Mutational analysis of a minibinder against a Micrococcales acetyltransferase

The target, a ribosomal-protein-alanine N-acetyltransferase from Micrococcales: MFESRQLSESVSMRVLRPSDAAALATAYVRNRAYLSPWEPVRPEEYYTEAWQAADISNRLVAHEAKEGYPFALFAGDMLVGRFNLAGIVRGPFQSAGLGYWVDSKYAGRGVATAAVQAIVEIARDELGLHRIEASTLLHNGGSQRVLLKSGFRQIGMAPRYLQIAGKWQDHNLYQIVLHD

The starting binder, 73 residues long: MTKDEILYEKLRVIFKKFFPEKGDTYLAVFFKVYKAMKKRGRSDEAIAKALRSTSDDVTDEFVREAMEAIRAA

Backbone model:
Amino acid sequence: MFESRQLSESVSMRVLRPSDAAALATAYVRNRAYLSPWEPVRPEEYYTEAWQAADISNRLVAHEAKEGYPFALFAGDMLVGRFNLAGIVRGPFQSAGLGYWVDSKYAGRGVATAAVQAIVEIARDELGLHRIEASTLLHNGGSQRVLLKSGFRQIGMAPRYLQIAGKWQDHNLYQIVLHD
Amino acid sequence: MTKDEILYEKLRVIFKKFFPEKGDTYLAVFFKVYKAMKKRGRSDEAIAKALRSTSDDVTDEFVREAMEAIRAA
């Protein structure tokens, strides 16, 4: 579907492949403490190659159906981020949801912003989407800055929107409108 | 054995031949995508393209052998 896109001198973005399961599991293990406050509670099996291979298979089924785009970031062979464009609804809505993370070593370096900006371009120019939605925990200033720098605007706040770190937590809701 | 189980085992031999360490994992991922593609009536060309997306190390011989098994199923 999409060729690898260079985001910086050292980081590229492409769709996940079957061969990425080990790198993805390794990335989740490496970033477990960093990510856990921002994610749903995960079973221990989540941090295995087998679990990640099964998850990749589900994402690729959706991708084949044009219902999701499971992008990943790479610095050489190291997986350093995951950017999932999913929940695509067509017709008069033409919308998708975006969820993402970057490796702790790549936080605050413009990598997430570059990836989100690239996905915005793909969604507008290649996928014909009208809107991308995203949500952030209220205290996740880093993610909020990435979205704002990428042209997203806050459209509201949803009380107890998602169960994150074992609790139903409030989220700021964002969207970017891509065309008329 | 079902037709899918027969094909899976044929593909397992092929995937292990070309990917001795990761073949079982790659096949598990591919086969789920393959079944979805077959349900949607996707062409042999589309299926071969999916095989090429397995890894950076995919060869023409791997694709040819895997597609031969798929076409025979």
């Amino acid at each position: 579907m999409f060729e690898s896109r260079q985001l910086s001198e050292s980081v590229s973005m492409r769709v996940l492949r079957p061969s990425d399961a080990a790198a993805l599991a390794t990335a989740y293990v490496r970033n477990r403490a960093y990510l856990s406050p921002w994610e749903p509670v995960r079973p221990e099996e989540y941090y295995t190659e087998a679990w990640q291979a099964a998850d990749i298979s589900n994402r690729l089924v959706a991708h084949e159906a044009k219902e999701g785009y499971p992008f990943a970031l790479f610095a050489g062979d190291m997986l350093v981020g995951r950017f999932n464009l999913a929940g695509i609804v067509r017709g008069p809505f033409q919308s998708a949801g975006l969820g993402y993370w970057v490796d702790s070593k790549y936080a605050g370096r413009g990598v997430a912003t570059a990836a989100v900006q690239a996905i915005v371009e793909i969604a507008r120019d290649e996928l014909g989407l009208h809107r991308i939605e995203a949500s952030t925990l209220l205290h996740n200033g880093g993610s909020q800055r990435v979205l704002l720098k990428s042209g997203f605007r806050q459209i509201g706040m949803a009380p107890r929107y998602l169960q994150i770190a074992g609790k139903w937590q409030d989220h700021n809701l964002y969207q970017i409108v891509l065309h008329d | 054995m079902t037709k899918d189980e027969i094909l899976y085992e044929k593909l397992r031999v092929i995937f292990k031949k070309f990917f001795p360490e990761k073949g079982d994992t790659y096949l598990a991922v591919f086969f789920k995508v393959y079944k979805a593609m077959k349900k949607r009536g996707r062409s042999d060309e589309a299926i071969a393209k999916a095989l090429r997306s397995t890894s950076d190390d995919v060869t023409d011989e791997f694709v040819r052998e895997a597609m031969e098994a798929i076409r025979a199923a």

In the starting model, the binder's second helix lay along the target surface from Glu49 to Ala65. At one end, binder Lys22 formed a salt bridge with target Glu49. At the other, binder Met37, Arg40 and Arg42 gathered around target Glu64. Between them, binder Val29, Lys32, Val33 and Ala36 covered target Ala53, Ser57, Asn58, Leu60 and Val61. Alongside, target Arg17, Pro18 and Ser19 met binder Tyr26, Thr54 and Asp56.

All structures and binding effects described here were computed, and none was measured. Each variant was built on, and compared with, the best design so far, called the template.

1. The pair T54M/S55A was expected to enhance affinity. Binder Thr54, in the third helix, had hydrogen-bonded to target Ser19 through its backbone. Methionine kept those bonds and added packing on target Pro18, whose ring suits a flexible nonpolar neighbour. Binder position 55 stayed peripheral, while binder Arg40 gained packing on target Glu64 and binder Lys32 lost its bond to target Asn58. The proline contact offered a plausible explanation, though neither mutation was tested alone. This variant became the template.

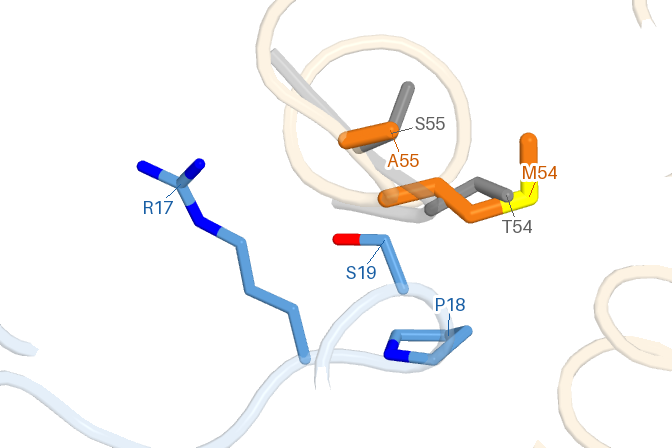
T54M/S55A beside target Arg17, Pro18 and Ser19, with old side chains in gray, new ones in orange and target residues in blue. Here and below, any dashes link polar atoms that lie close in one sampled model; the discussion ignores those that don't recur across predictions.

2. T25R was predicted to be neutral. Thr25, in the binder's second helix, had only grazed the target. Arginine lay against target Glu49, Ala50 and Ala53 and formed a salt bridge with the glutamate, but binder Tyr26 lost its packing on target Pro18. The gain and loss may have cancelled, and the template stayed.

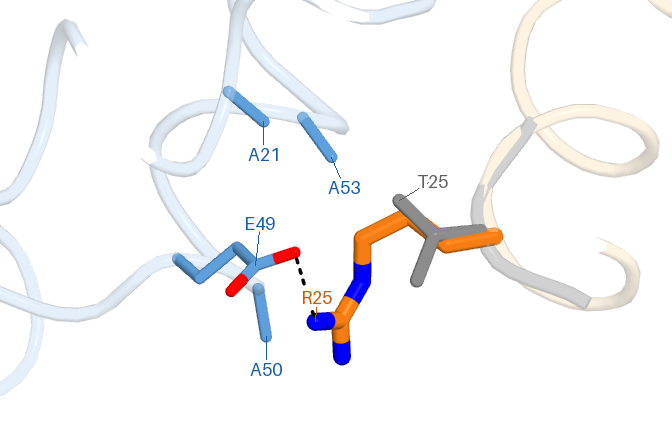
T25R with target Ala21, Glu49, Ala50 and Ala53.

3. For T25K/Y26N, the prediction was strongly deleterious. Binder Tyr26 had rested on target Pro18 and Ser19, but the variant could not be placed reliably, so its contacts were unknown. Trading an aromatic ring for a small amide may have uncovered the proline, although the lysine could also have contributed. Both mutations were dropped.

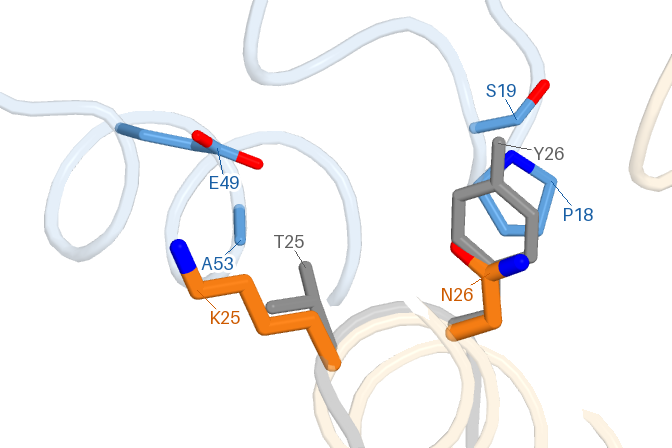
T25K/Y26N near target Pro18, Ser19, Glu49 and Ala53.

4. Y26F/A55F was expected to reduce affinity sharply. The binder lost the hydroxyl of Tyr26 and gained a ring at loop position 55, where alanine had just brushed target Arg17 and Ser19. No dependable binding arrangement emerged. Crowding in the loop or the missing hydroxyl might have been responsible, and neither change was kept.

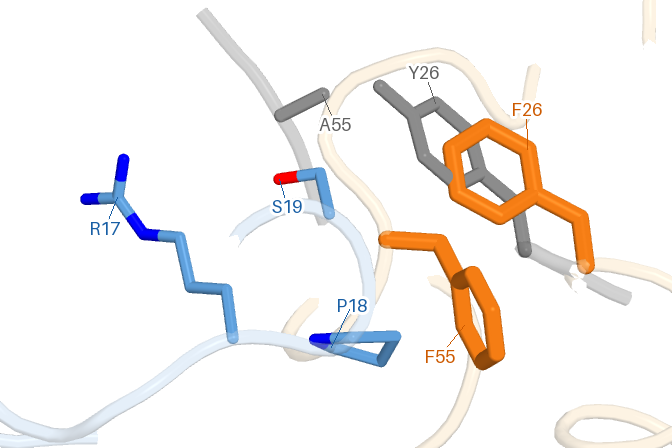
Y26F/A55F beside target Arg17, Pro18 and Ser19.

5. With M37Y/R40K, predicted affinity fell steeply. In the binder's second helix, Tyr37 retained methionine's packing on target Glu64 and added a hydrogen bond. Lys40, however, touched only target Ala65, giving up arginine's salt bridge, packing and backbone hydrogen bond with Glu64. Binder Arg42 also lost its packing there, though binder Lys32 regained its bond to target Asn58. A looser hold on the glutamate seemed the likely cause, and the variant was discarded.

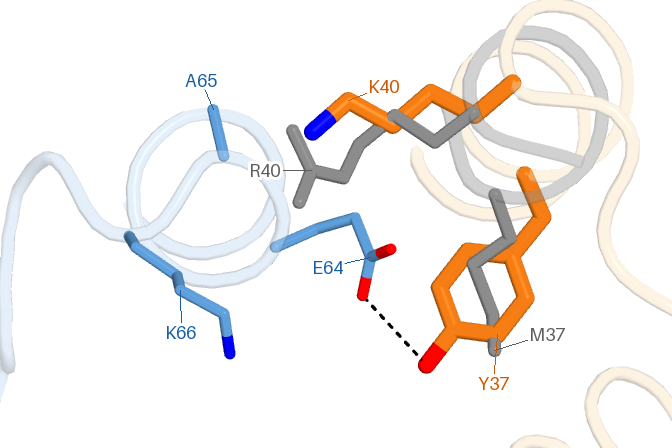
M37Y/R40K with target Glu64, Ala65 and Lys66.

6. V29K/K32Q was predicted to be highly deleterious. Binder Val29 had sat centrally among target Pro18, Ala53 and Ser57, with binder Lys32 also against Ser57. The variant's position on the target was uncertain. Burying a charge in the valine's place would probably be costly, but that effect could not be separated from the glutamine's. The template was retained.

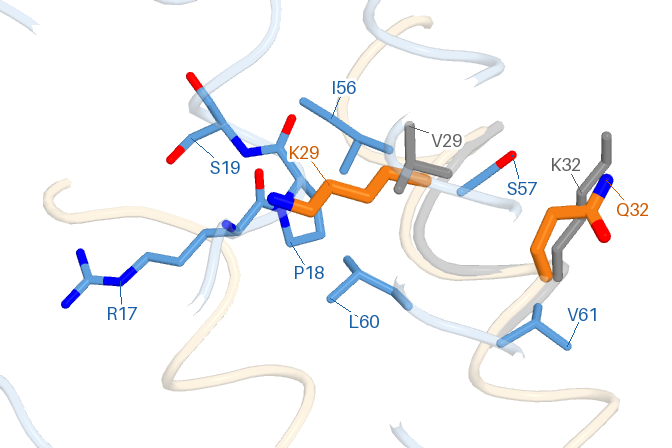
V29K/K32Q, overlaid on the template's pose, near target Pro18, Ile56, Ser57, Leu60 and Val61.

7. The combination T25I/S53E was predicted to be beneficial. Binder Ile25 packed on target Glu49, which threonine had hardly reached. In the third helix, binder Glu53 skimmed target Met1 and Arg17, much as serine had skimmed Arg17, and binder Lys32 recovered its hydrogen bond to target Asn58. Nonpolar contact with the stem of Glu49 or an acid near Arg17 could each have helped. Both mutations were carried forward.

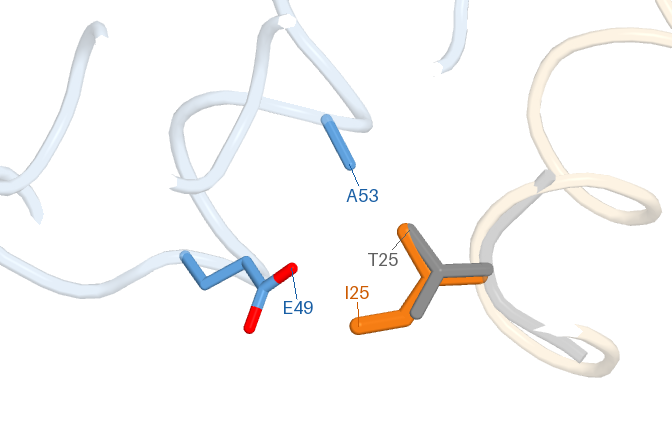
T25I beside target Glu49 and Ala53.

8. On its own, R42L was expected to reduce affinity greatly. Arg42, in the loop after the binder's second helix, had both packed on target Glu64 and formed a salt bridge with it. Leucine preserved only the packing, which suggested that the charge pairing mattered. Arginine stayed in the template.

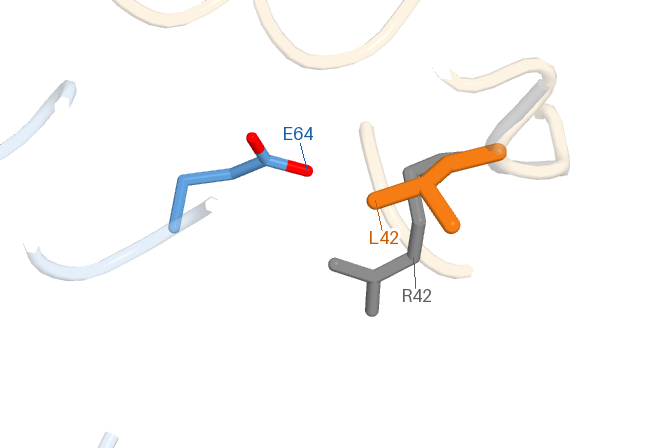
R42L next to target Glu64.

9. A50F was expected to enhance affinity. Ala50, in the binder's third helix, had made no consistent contact, whereas phenylalanine reached target Phe2 and Pro18. Aromatic rings pack well against each other and against proline, so this one probably filled unused nonpolar space. The gain belonged to this single mutation, which joined the template.

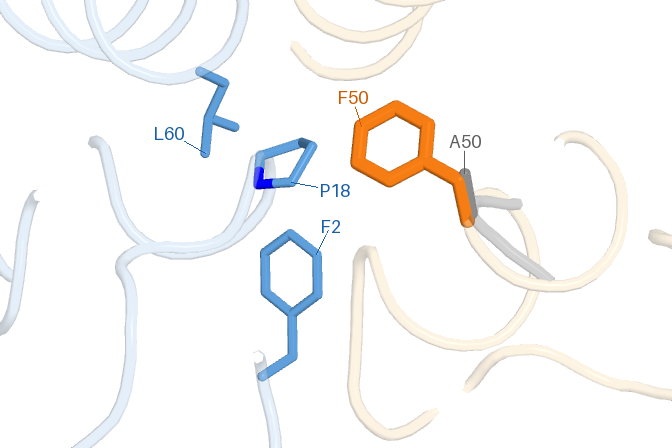
A50F with target Phe2, Pro18 and Leu60.

10. The variant R42K/D56W was predicted to be deleterious. Binder Lys42 preserved the packing and salt bridge with target Glu64. In the binder loop after the third helix, Trp56 lost aspartate's salt bridge with target Arg17 and made only glancing contact, although binder Glu53 gained a backbone hydrogen bond to that arginine. The lost charge pair was the more visible cost, but lysine could not be cleared. Neither mutation was adopted.

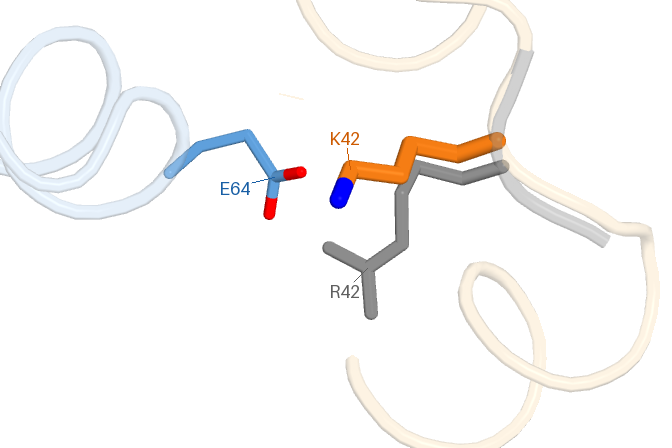
R42K next to target Glu64.

11. M54I left predicted affinity essentially unchanged. Like methionine, binder Ile54 packed on target Pro18 and kept the backbone hydrogen bonds with target Ser19. Either nonpolar side chain apparently served, and the template kept Met54.

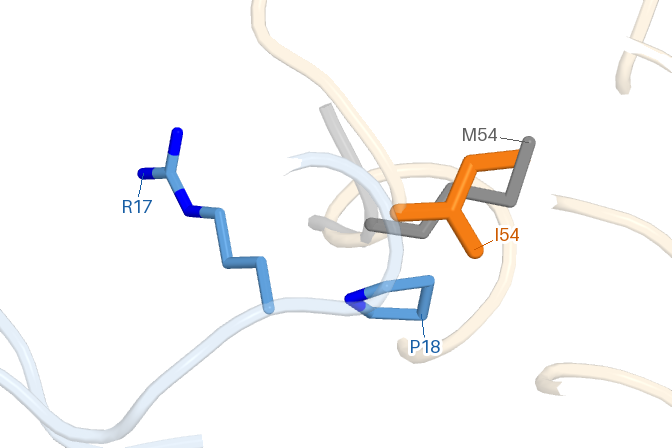
M54I beside target Arg17 and Pro18.

12. For M37R/A55W, a large reduction in affinity was expected. Binder Met37 had leaned on target Glu64, and binder Ala55 had bordered target Arg17 and Ser19. No trustworthy complex was obtained, so contacts could not explain the result. Both variants with a large ring at position 55 had now fared badly, hinting at limited room, but each carried another mutation. This one was also set aside.

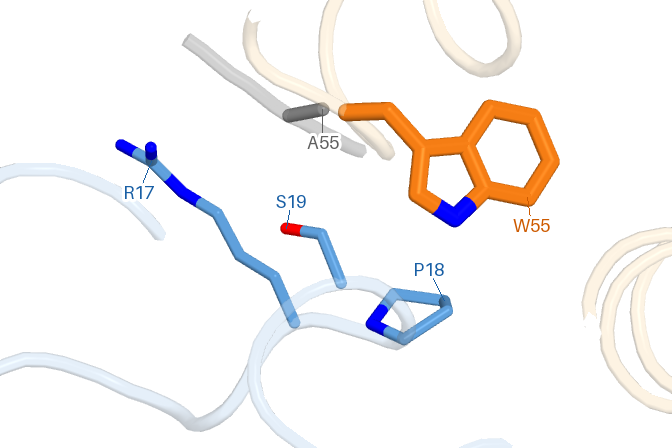
A55W near target Arg17, Pro18 and Ser19.

13. I25K/K32D was expected to reduce affinity. Binder Lys25 still packed on target Glu49 and added a salt bridge. Binder Asp32 hydrogen-bonded to target Ser57, but lost lysine's packing there and its bond to target Asn58. The shorter acid may have covered this surface less well, and a salt bridge from position 25 had already brought no net gain in variant 2. The template stood.

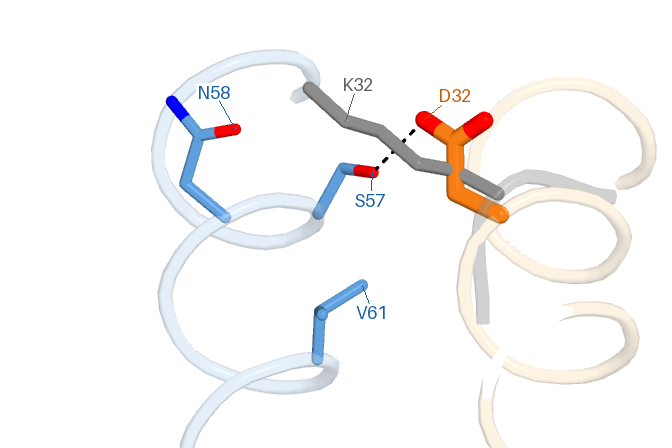
K32D with target Ser57, Asn58 and Val61.

14. The single mutation M37H was predicted to be strongly deleterious. Histidine still touched target Glu64, but binder Arg40 lost its packing on that residue and its hydrogen bond to the backbone. New contacts from binder Arg42 to the same backbone, and from binder Phe50 to target Leu60, did not compensate. Flexible methionine may have let Arg40 settle into place, and it was retained.

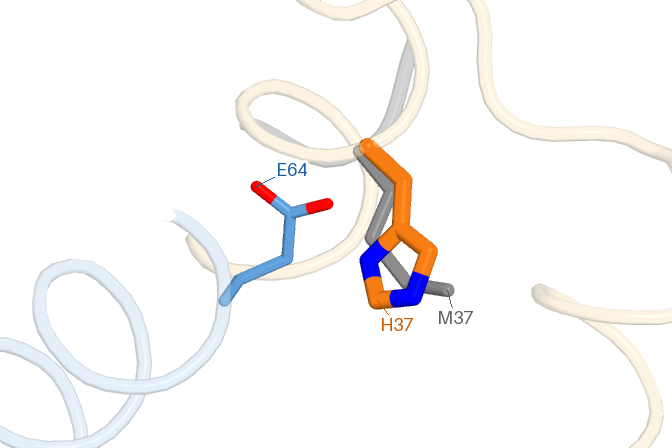
M37H next to target Glu64.

15. Together, I25T/Y26W gave a neutral prediction. Binder Thr25 gave up the packing on target Glu49, while binder Trp26 kept contact with target Ser19 but not Pro18. The contacts did not explain why these losses were tolerated, and the template remained as it was.

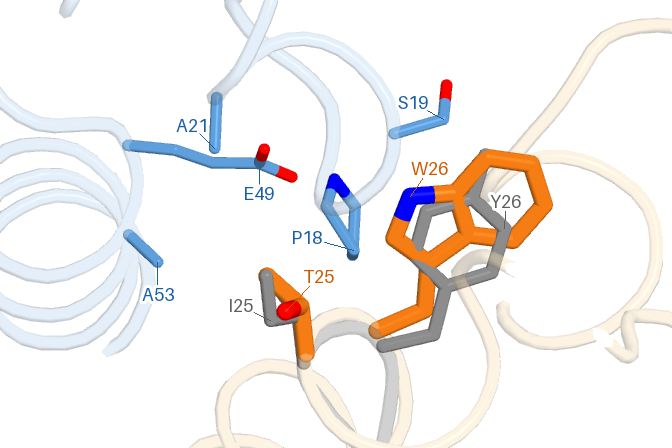
I25T/Y26W near target Pro18, Ser19, Glu49 and Ala53.

The best design overall was variant 9, carrying T25I/A50F/S53E/T54M/S55A. Its interface was modelled with confidence, and it was predicted to bind far better than the starting binder.

Its sequence: MTKDEILYEKLRVIFKKFFPEKGDIYLAVFFKVYKAMKKRGRSDEAIAKFLREMADDVTDEFVREAMEAIRAA

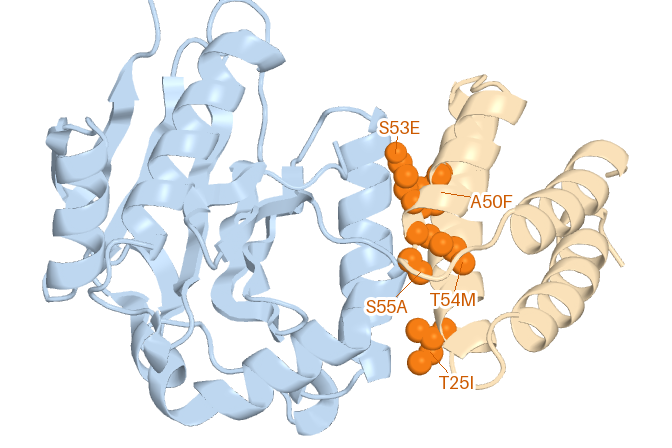
The whole final complex, with the target in pale blue, the binder in pale orange and side chains that differ from the start as orange spheres.

So what did this target want from a binder? The predictions favored nonpolar cover for target Pro18 and Phe2, with phenylalanine at binder position 50, methionine or isoleucine at 54, and Val29 retained in the centre. An aromatic residue fitted position 26, where tryptophan was tolerated alongside I25T. Around target Glu64, they favored binder Met37 with arginines at 40 and 42. The best design also kept binder Lys22 paired with target Glu49, Lys32 against target Ser57 and Asn58, Asp56 paired with target Arg17, and the backbone of position 54 bonded to target Ser19. Binder Ile25 and Glu53 were favored as a pair.

The predictions argued most directly against leucine at binder position 42 and histidine at 37. With less certainty, because the mutations came in pairs, they disfavored a small polar residue at 26, a charge at 29, an acid at 32, lysine at 40, and bulky rings at 55 or 56. Extra salt bridges to target Glu49 brought no evident benefit, so the predictions favored preserving the existing charge pairs while extending nonpolar packing around target Pro18.